# Reading a nanobody interface on a methyltransferase

The surface this nanobody covers is made mostly of helices and a neighboring loop, with aromatic and aliphatic side chains set among charged ones. It belongs to our target, a class I SAM-dependent methyltransferase from Candidatus Thioglobus sp.

Target sequence: MSHDQIIKRHQHAFKQFGHHPNALLWSGVKIQYLRFEQLAKIGILSDDSLLDVGCGFADLYFYLKQQGVQTDYQGIDIVKEFITKASSLYPTAKLSTDDIFSLNLRDNSTDYVMLSGALNYVFDDAKINAKQTIERMFATCRKGVAFNLLDDSDHWSNSREDLQTYNKVEVESWVSSLTSNYQLIDNYLDNDFTLLAWKE

Starting nanobody: EVQLVESGGGLVQPGGSLRLSCTTSTSILNFVEIGWYRQAPGKQRELVASIIRQEEIEYADSMKGRFTISRDNARNTVFLEMNNLTTEDTAVYYCNAFRVGRGLKPEDYWGQGTQVTVSS

Predicted complex (target, then binder):
């Protein structure tokens, strides 16, 4: 699937992650906030800089602000409609239509780099793109990266033609090649896992 | 402590209508999500309809077009209008409110539930 096909899928499929059988217990926003709770365990504090890769409507920005975590926030997403909506919701947030490769920030220029939900769409070479994205995130960060991915051990998620799932052991191997200081968390949803990785 | 009180349940004939109400002890504007779930005998609790971030409405696919969620912010009340009911809609209906709490921890509040029974 091309970059343009991913854009169209994001625009159409934005809410579909909430339809997992276990998600009958939980709305899409509750599932999203469970994922954000895991990202926050990286240790982000007020005045840290944060790059939110695939930020959607910038819901992570709002989540952190609700409890007074005032980051130096930058959100990027390849879907311009998401950025348009996010800018309407949060006029003071730094938001742009971009991807992490074309944005091309200097190495070690952002305290934390985070991603939730943006790598779970199917397209050609999606796993290669995910690995490269995680590597670029880690190069960009000064302190750490945090991201969530769909778990390929979950039968329902893995049977979906429109969802890209990942093997925890394989992703852990990507992260371990970058740093020895990392944590995998997989106890908050049946079909999702989180990697936290700190830079030495 | 947040309190949620549902009302409006009862017995109704197939094809009938009901309106459920949920009144909260605090402003409904304090919640990221407020809405309705239901649990039929022997089934898992499921989303019916929610208002998210004060403007988005999420319906379960099977309720779309028959059920309408709405709110009265001044009365701290959310409503569920249920039309063209079938026996498959028989369940306990729960009001639910959700927000970010202390330490960025999710807070999830539930009412006691109100029984809806659709029977001829």
């Amino acid at each position: 699937m091309s970059h343009d096909q991913i854009i169209k899928r994001h625009q159409h499929a934005f809410k579909q992650f909430g339809h997992h059988p276990n998600a009958l217990l939980w709305s899409g926003v509750k599932i999203q906030y469970l994922r954000f709770e895991q990202l926050a365990k990286i240790g982000i504090l007020s005045d840290d800089s944060l790059l939110d890769v695939g930020c959607g409507f910038a819901d992570l920005y709002f989540y952190l602000k609700q409890q007074g975590v005032q980051t130096d926030y930058q959100g990027i997403d390849i879907v311009k409609e998401f950025i348009t909506k996010a800018s309407s919701l949060y006029p003071t947030a730094k938001l742009s239509t971009d991807d992490i490769f074309s944005l091309n920030l200097r190495d070690n220029s952002t305290d934390y780099v985070m991603l939730s939900g943006a790598l779970n769409y199917v397209f050609d070479d999606a796993k290669i793109n995910a690995k490269q994205t995680i590597e670029r995130m880690f190069a960009t960060c000064r302190k750490g990266v945090a991201f969530n991915l769909l778990d390929d051990s979950d039968h329902w998620s893995n049977s979906r033609e429109d969802l890209q799932t990942y093997n925890k052991v394989e992703v852990e191997s990507w992260v371990s090649s970058l740093t020895s200081n990392y944590q995998l968390i997989d106890n908050y949803l049946d079909n999702d896992f989180t990697l936290l990785a700190w830079k030495e | 402590e947040v309190q949620l009180v549902e009302s409006g349940g009862g017995l109704v004939q197939p094809g009938g209508s009901l309106r459920l109400s949920c009144t909260t002890s605090t402003s409904i504007l304090n919640f990221v999500e407020i809405g309705w779930y239901r649990q039929a005998p022997g089934k898992q609790r499921e989303l019916v309809a929610s208002i998210i971030r004060q403007e988005e409405i999420e319906y379960a696919d099977s309720m779309k077009g028959r059920f309408t969620i709405s709110r009265d912010n001044a009365r701290n009340t959310v409503f569920l209008e249920m039309n063209n009911l079938t026996t498959e809609d028989t369940a306990v209906y729960y009001c639910n409110a959700f927000r970010v709490g202390r330490g960025l921890k999710p807070e999830d509040y539930w009412g006691q539930g109100t029984q809806v029974t659709v029977s001829s």

Residues are numbered sequentially along each chain, not by an antibody scheme. Every structure and verdict here comes from computer prediction, and none from an experiment.

At the outset, the binder's CDR3 lies across target K30, Y33, E37 and the stretch from Y63 to Q67. CDR1 and CDR2 meet target V29, while the framework reaches target L24 and S27. Each candidate is built from the current lead, initially the starting nanobody, and compared with it.

## 1. F98Q and G101H

In CDR3, F98 rests against target K30 and Y33, and the backbone of G101 hydrogen-bonds to target Q67. What happens with glutamine and histidine in their places?

Prediction: The pair is very harmful, leaving no reliable binding position. Lost nonpolar contact or added bulk could be responsible, and we cannot separate the two.

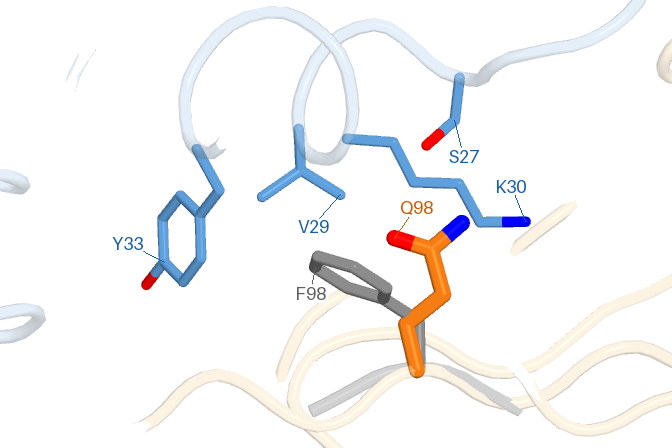
F98Q overlaid on the earlier pose, with the old side chain gray, the new one orange, and target S27, V29, K30 and Y33 blue. Each close-up shows one of several predicted models, with close polar atoms joined by dashes; the text follows the consensus of the predictions, so the two can differ.

## 2. R53F

R53 in CDR2 forms a salt bridge with target D59. How does phenylalanine fare here?

Prediction: Computed binding goes down sharply, and the nanobody's placement becomes uncertain. A ring cannot pair with aspartate, and it may fit poorly where a flexible, polar side chain sat.

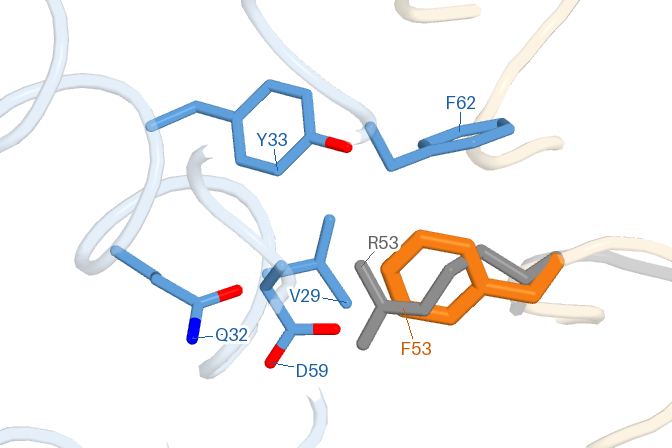
R53F beside target Q32, D59 and F62.

## 3. G101W

Binder G101 reaches target Q67 through its backbone. What does tryptophan do there?

Prediction: This is a far poorer predicted binder, with no dependable pose. Glycine allows backbone angles that other residues resist, and the loop may need that freedom.

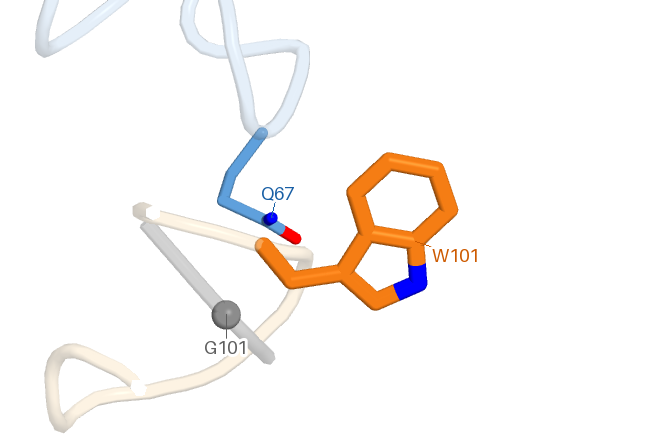
G101W overlaid on the earlier pose near target Q67.

## 4. F98L

The ring of binder F98 touches target K30 and Y33. How does leucine compare?

Prediction: The candidate scores above the start and becomes the current lead. L98 meets target V29 and K30. Binder R53 gains contact with target F62, and binder P106 with target Y33. The G101 hydrogen bond disappears, as does a salt bridge from binder E55 to target K85. A smaller nonpolar side chain may let the loops settle differently.

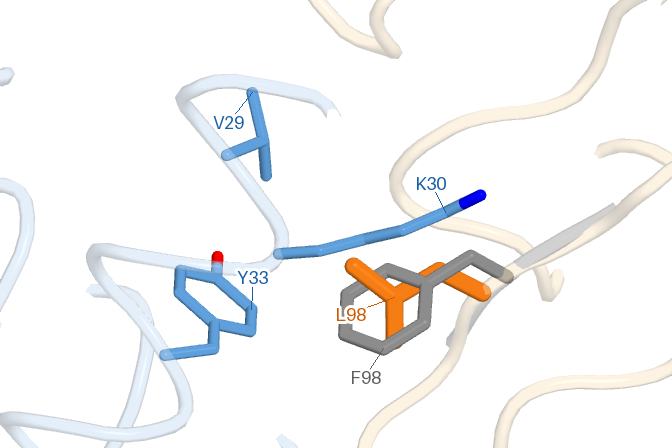
F98L among target V29, K30 and Y33.

## 5. P106L

P106 in CDR3 now lies against target Y33, L34 and E37. What follows if it becomes leucine?

Prediction: Computed binding goes up, and P106L joins F98L in the current lead. L106 keeps those neighbors and adds a backbone hydrogen bond to target E37. Binder V32 gains target Q66, while binder L98 leaves target V29. Proline has no backbone NH to donate, so leucine plausibly helps by supplying one while staying nonpolar.

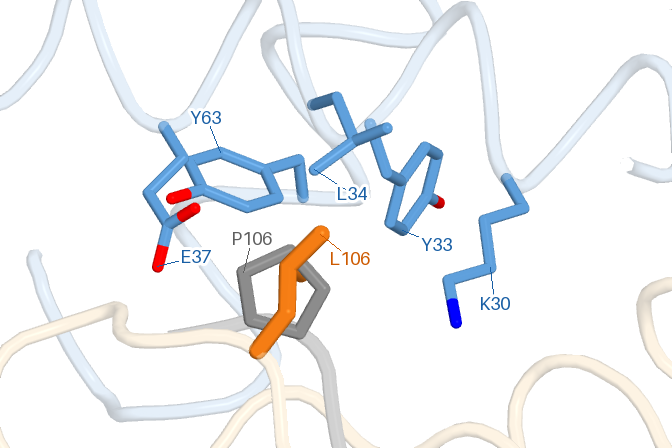
P106L beside target Y33, L34 and E37.

## 6. L104T

L104 in CDR3 nestles among target A40, Y63, L64, Q67 and V69, with a backbone hydrogen bond to Y63. What about threonine?

Prediction: The substitution is strongly harmful, and no convincing pose emerges. Threonine is probably too short and polar for this largely hydrophobic pocket.

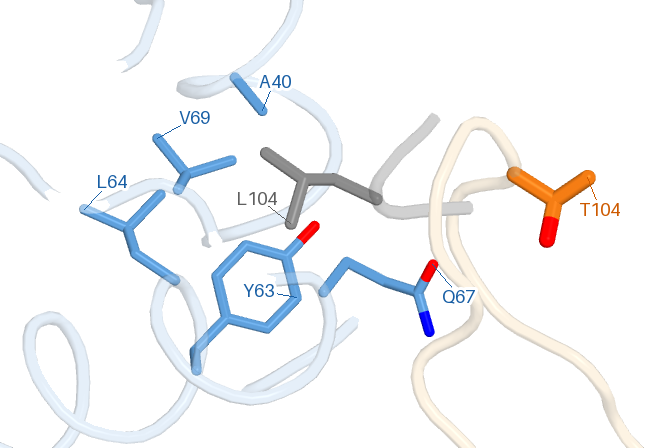
L104T overlaid on the earlier pose among target A40, Y63, L64, Q67 and V69.

## 7. R53L and G101L

Binder R53 leans on target F62, and binder G101 only grazes target Q67. What if both become leucine?

Prediction: The candidate scores far below the current lead and cannot be placed reliably. Replacing the glycine could be enough to explain this, so we learn little about L53 itself.

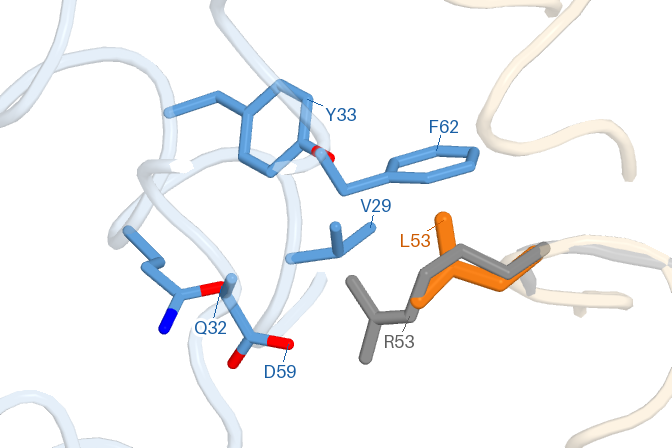
R53L overlaid on the earlier pose near target Q32, D59 and F62.

## 8. G101D

Binder G101 has only that faint contact with target Q67. How does a small, charged aspartate fare?

Prediction: Computed binding falls steeply, with the pose left in doubt. Aspartate and tryptophan have little in common, which suggests that losing glycine is the problem.

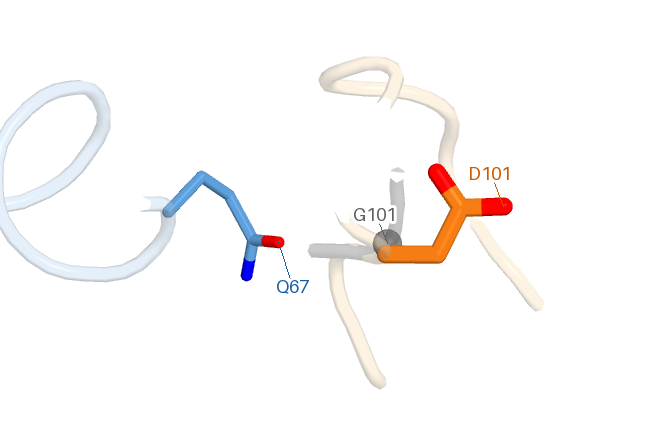
G101D near target Q67.

## 9. V100W

V100 in CDR3 sits against target Y33, Y63 and Q66, and its backbone hydrogen-bonds to target Q67. What does tryptophan bring?

Prediction: It makes a much poorer predicted binder that finds no settled position. The space between the target's tyrosines is probably too tight for an indole.

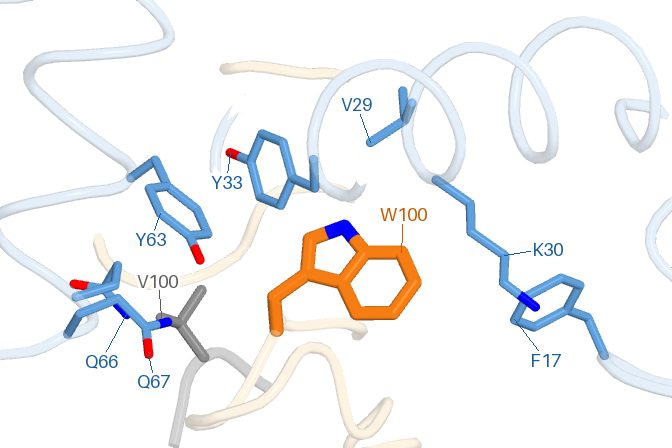
V100W among target Y33, Y63, Q66 and Q67.

## 10. L104S

Binder L104 occupies the pocket around target Y63 and L64. What happens with serine?

Prediction: Serine is severely harmful, and the modelled complex is unreliable. Like threonine, it would leave nonpolar space unfilled and bring a hydroxyl into it.

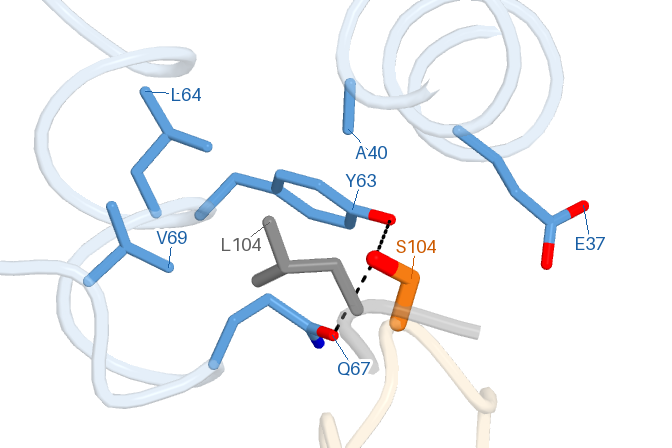
L104S among target A40, Y63, L64, Q67 and V69.

## 11. L104V and L106H

Binder L104 sits in that same pocket, while binder L106 touches target Y33, L34 and E37. How do valine and histidine compare?

Prediction: Together they score far below the current lead. V104 makes only a backbone hydrogen bond to target Q67, and H106 moves to target Y33 and Y63. New salt bridges from binder E33 and E55 to target K30 and K85, respectively, do not compensate. Both leucine sites lose their fit, so neither substitution can take the blame alone.

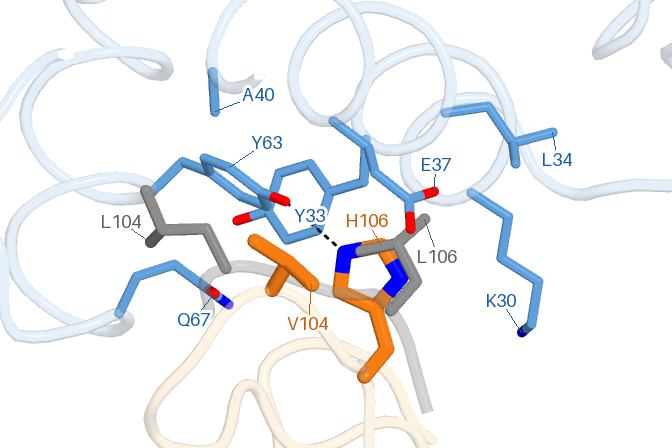
L104V and L106H near target Y33, L34, E37, Y63 and Q67.

## 12. G101P

Binder G101 is flexible and just brushes target Q67. What does a rigid proline do?

Prediction: Computed binding drops a long way, and no trustworthy pose remains. Proline restricts the backbone, so this fits the idea that the loop needs a shape glycine permits.

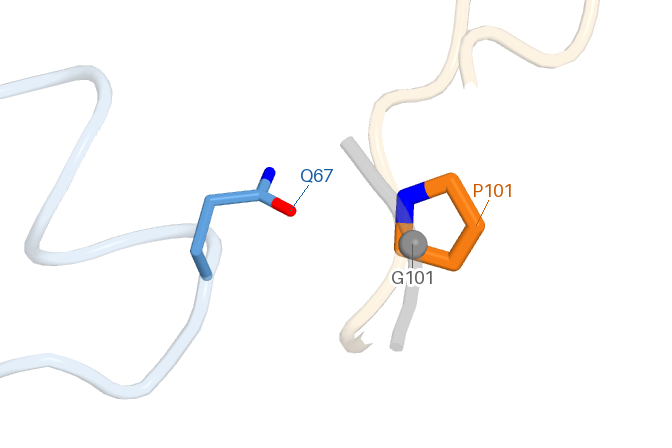
G101P near target Q67.

## 13. L98G

Binder L98 rests on target K30. What if glycine removes its side chain?

Prediction: The substitution is harmful. G98 has no lasting contact with the target, and binder L106 trades target Y33 and L34 for K30. New polar links, including a salt bridge from binder E33 to target K30, do not make up the loss. A side chain at 98 probably helps position the rest of CDR3.

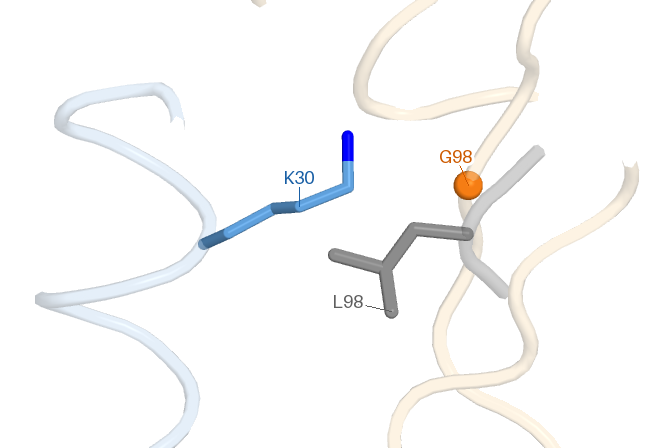
L98G beside target K30.

## 14. V100F

Binder V100 touches target Y33, Y63 and Q66. How does phenylalanine do among these neighbors?

Prediction: It is a far poorer predicted binder. F100 also reaches target F62 and Q67, but the backbone hydrogen bond to Q67 is gone, and binder L104 stops lying against target Y63. The ring seems to gain its contacts by displacing the loop, consistent with the tryptophan result.

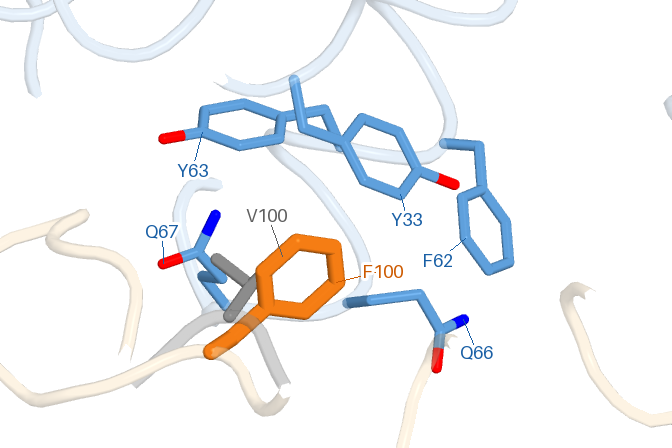
V100F among target Y33, F62, Y63, Q66 and Q67.

## 15. R53Q

Binder R53 lies against target F62. What happens with uncharged glutamine?

Prediction: The substitution is harmless but brings no clear gain, so the current lead keeps arginine. Q53 still touches target F62. Here a long, flexible, polar side chain appears sufficient without the charge.

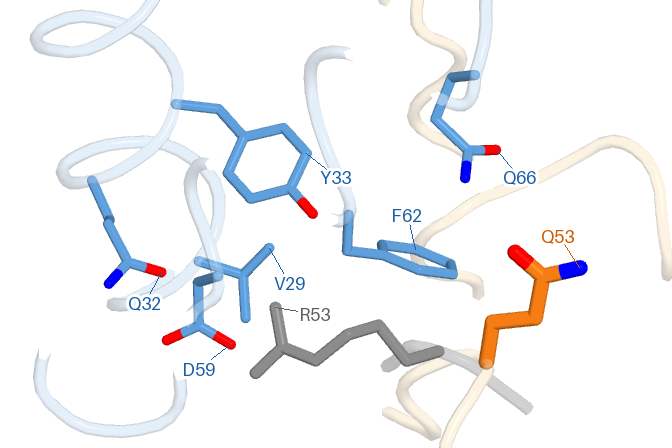
R53Q near target Q32, D59, F62 and Q66.

## 16. Q54N

Q54 in CDR2 makes no consistent contact with the target. What comes of shortening it to asparagine?

Prediction: Computed binding goes up, and Q54N enters the current lead. N54 also stays clear of the target, but the framework gains contacts: binder Y37 with target W26, and binder E46 and L47 with target L25, the latter through a backbone hydrogen bond. The effect seems indirect, and the contacts do not reveal its cause.

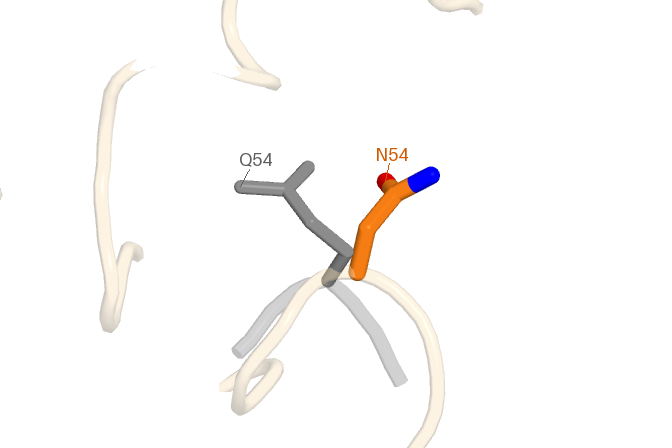
Q54N, with no target residue close enough to draw.

## 17. I52T and L98F

I52 in CDR2 touches target V29, and binder L98 touches target K30. What do threonine at 52 and the original phenylalanine at 98 do together?

Prediction: The pair is helpful, and both pass into the current lead. T52 keeps target V29, F98 spans target V29, K30 and Y33, and binder L106 adds target K30. Some contacts go, including a salt bridge from binder R53 to target D59. Leucine was favored at 98 earlier, so the preference may depend on the surrounding residues, or T52 may supply the gain.

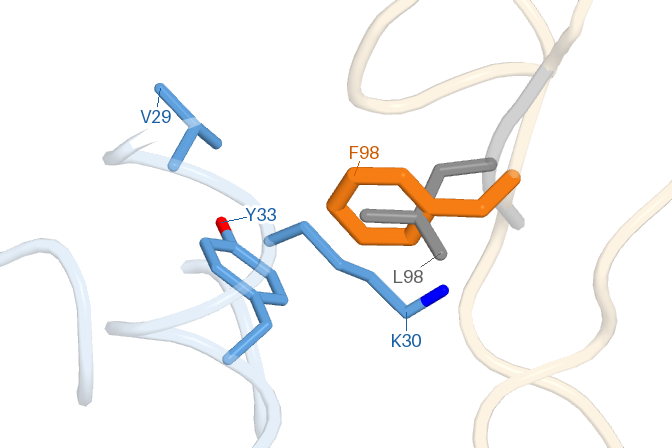
L98F among target V29, K30 and Y33.

## 18. T52W

Binder T52 sits against target V29. How does tryptophan compare?

Prediction: The candidate scores below the current lead. W52 keeps target V29 and reaches target F14, but the added contact does not pay, perhaps because the bulky ring is awkward to accommodate.

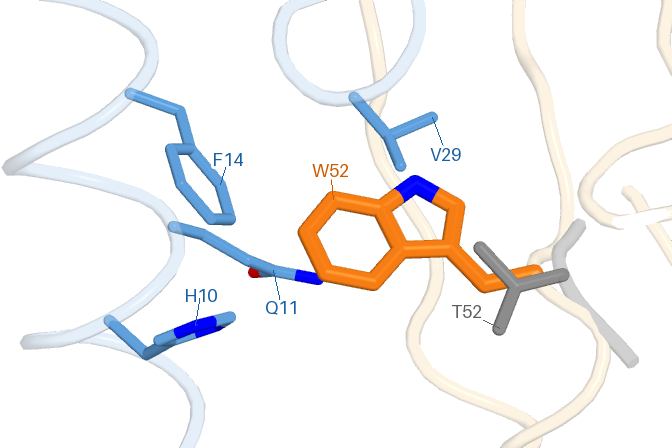
T52W near target H10, Q11, F14 and V29.

## What this target wants

The best design overall is candidate 17, which differs from the start by I52T, Q54N and P106L. It is a far better predicted binder, and its interface is modelled with confidence.

Final nanobody: EVQLVESGGGLVQPGGSLRLSCTTSTSILNFVEIGWYRQAPGKQRELVASITRNEEIEYADSMKGRFTISRDNARNTVFLEMNNLTTEDTAVYYCNAFRVGRGLKLEDYWGQGTQVTVSS

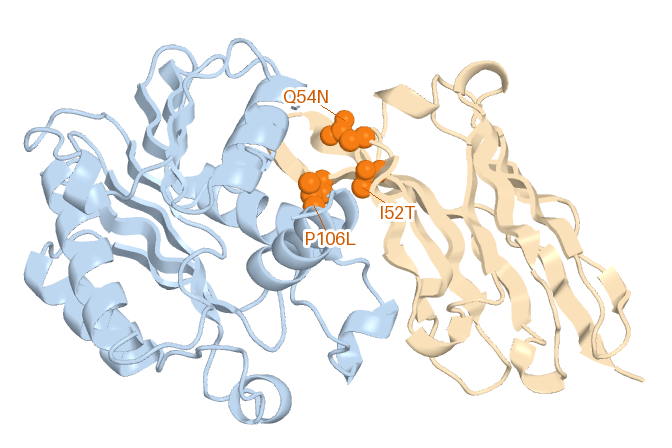
The final complex, with the target pale blue, the binder pale orange, and side chains that differ from the start as orange spheres.

The predictions favor a nonpolar CDR3 with closely matched side-chain sizes. Binder 104 does best as leucine in the pocket of target A40, Y63, L64 and V69. Binder 106 favors leucine, which covers target Y33 and L34 and hydrogen-bonds through its backbone to target E37. Binder 100 favors compact valine, and binder 98 a substantial hydrophobic residue, leucine or phenylalanine, over target K30. Binder 101 is best left as glycine, however little it touches.

In CDR2, the predictions favor a modest side chain at 52 against target V29, arginine or glutamine at 53 against target F62, and asparagine at 54. Other contacts persist but were never tested by substitution: binder D108 pairs with target K30, and binder E33, Y37, E46 and L47 hold the target's L24 to S27 stretch.

The predictions argue against aromatic rings at binder 52, 53 and 100, small polar residues at 104, removing the side chain at 98, and replacing G101. On this surface, an added contact seems worth little if it unseats the CDR3 loop.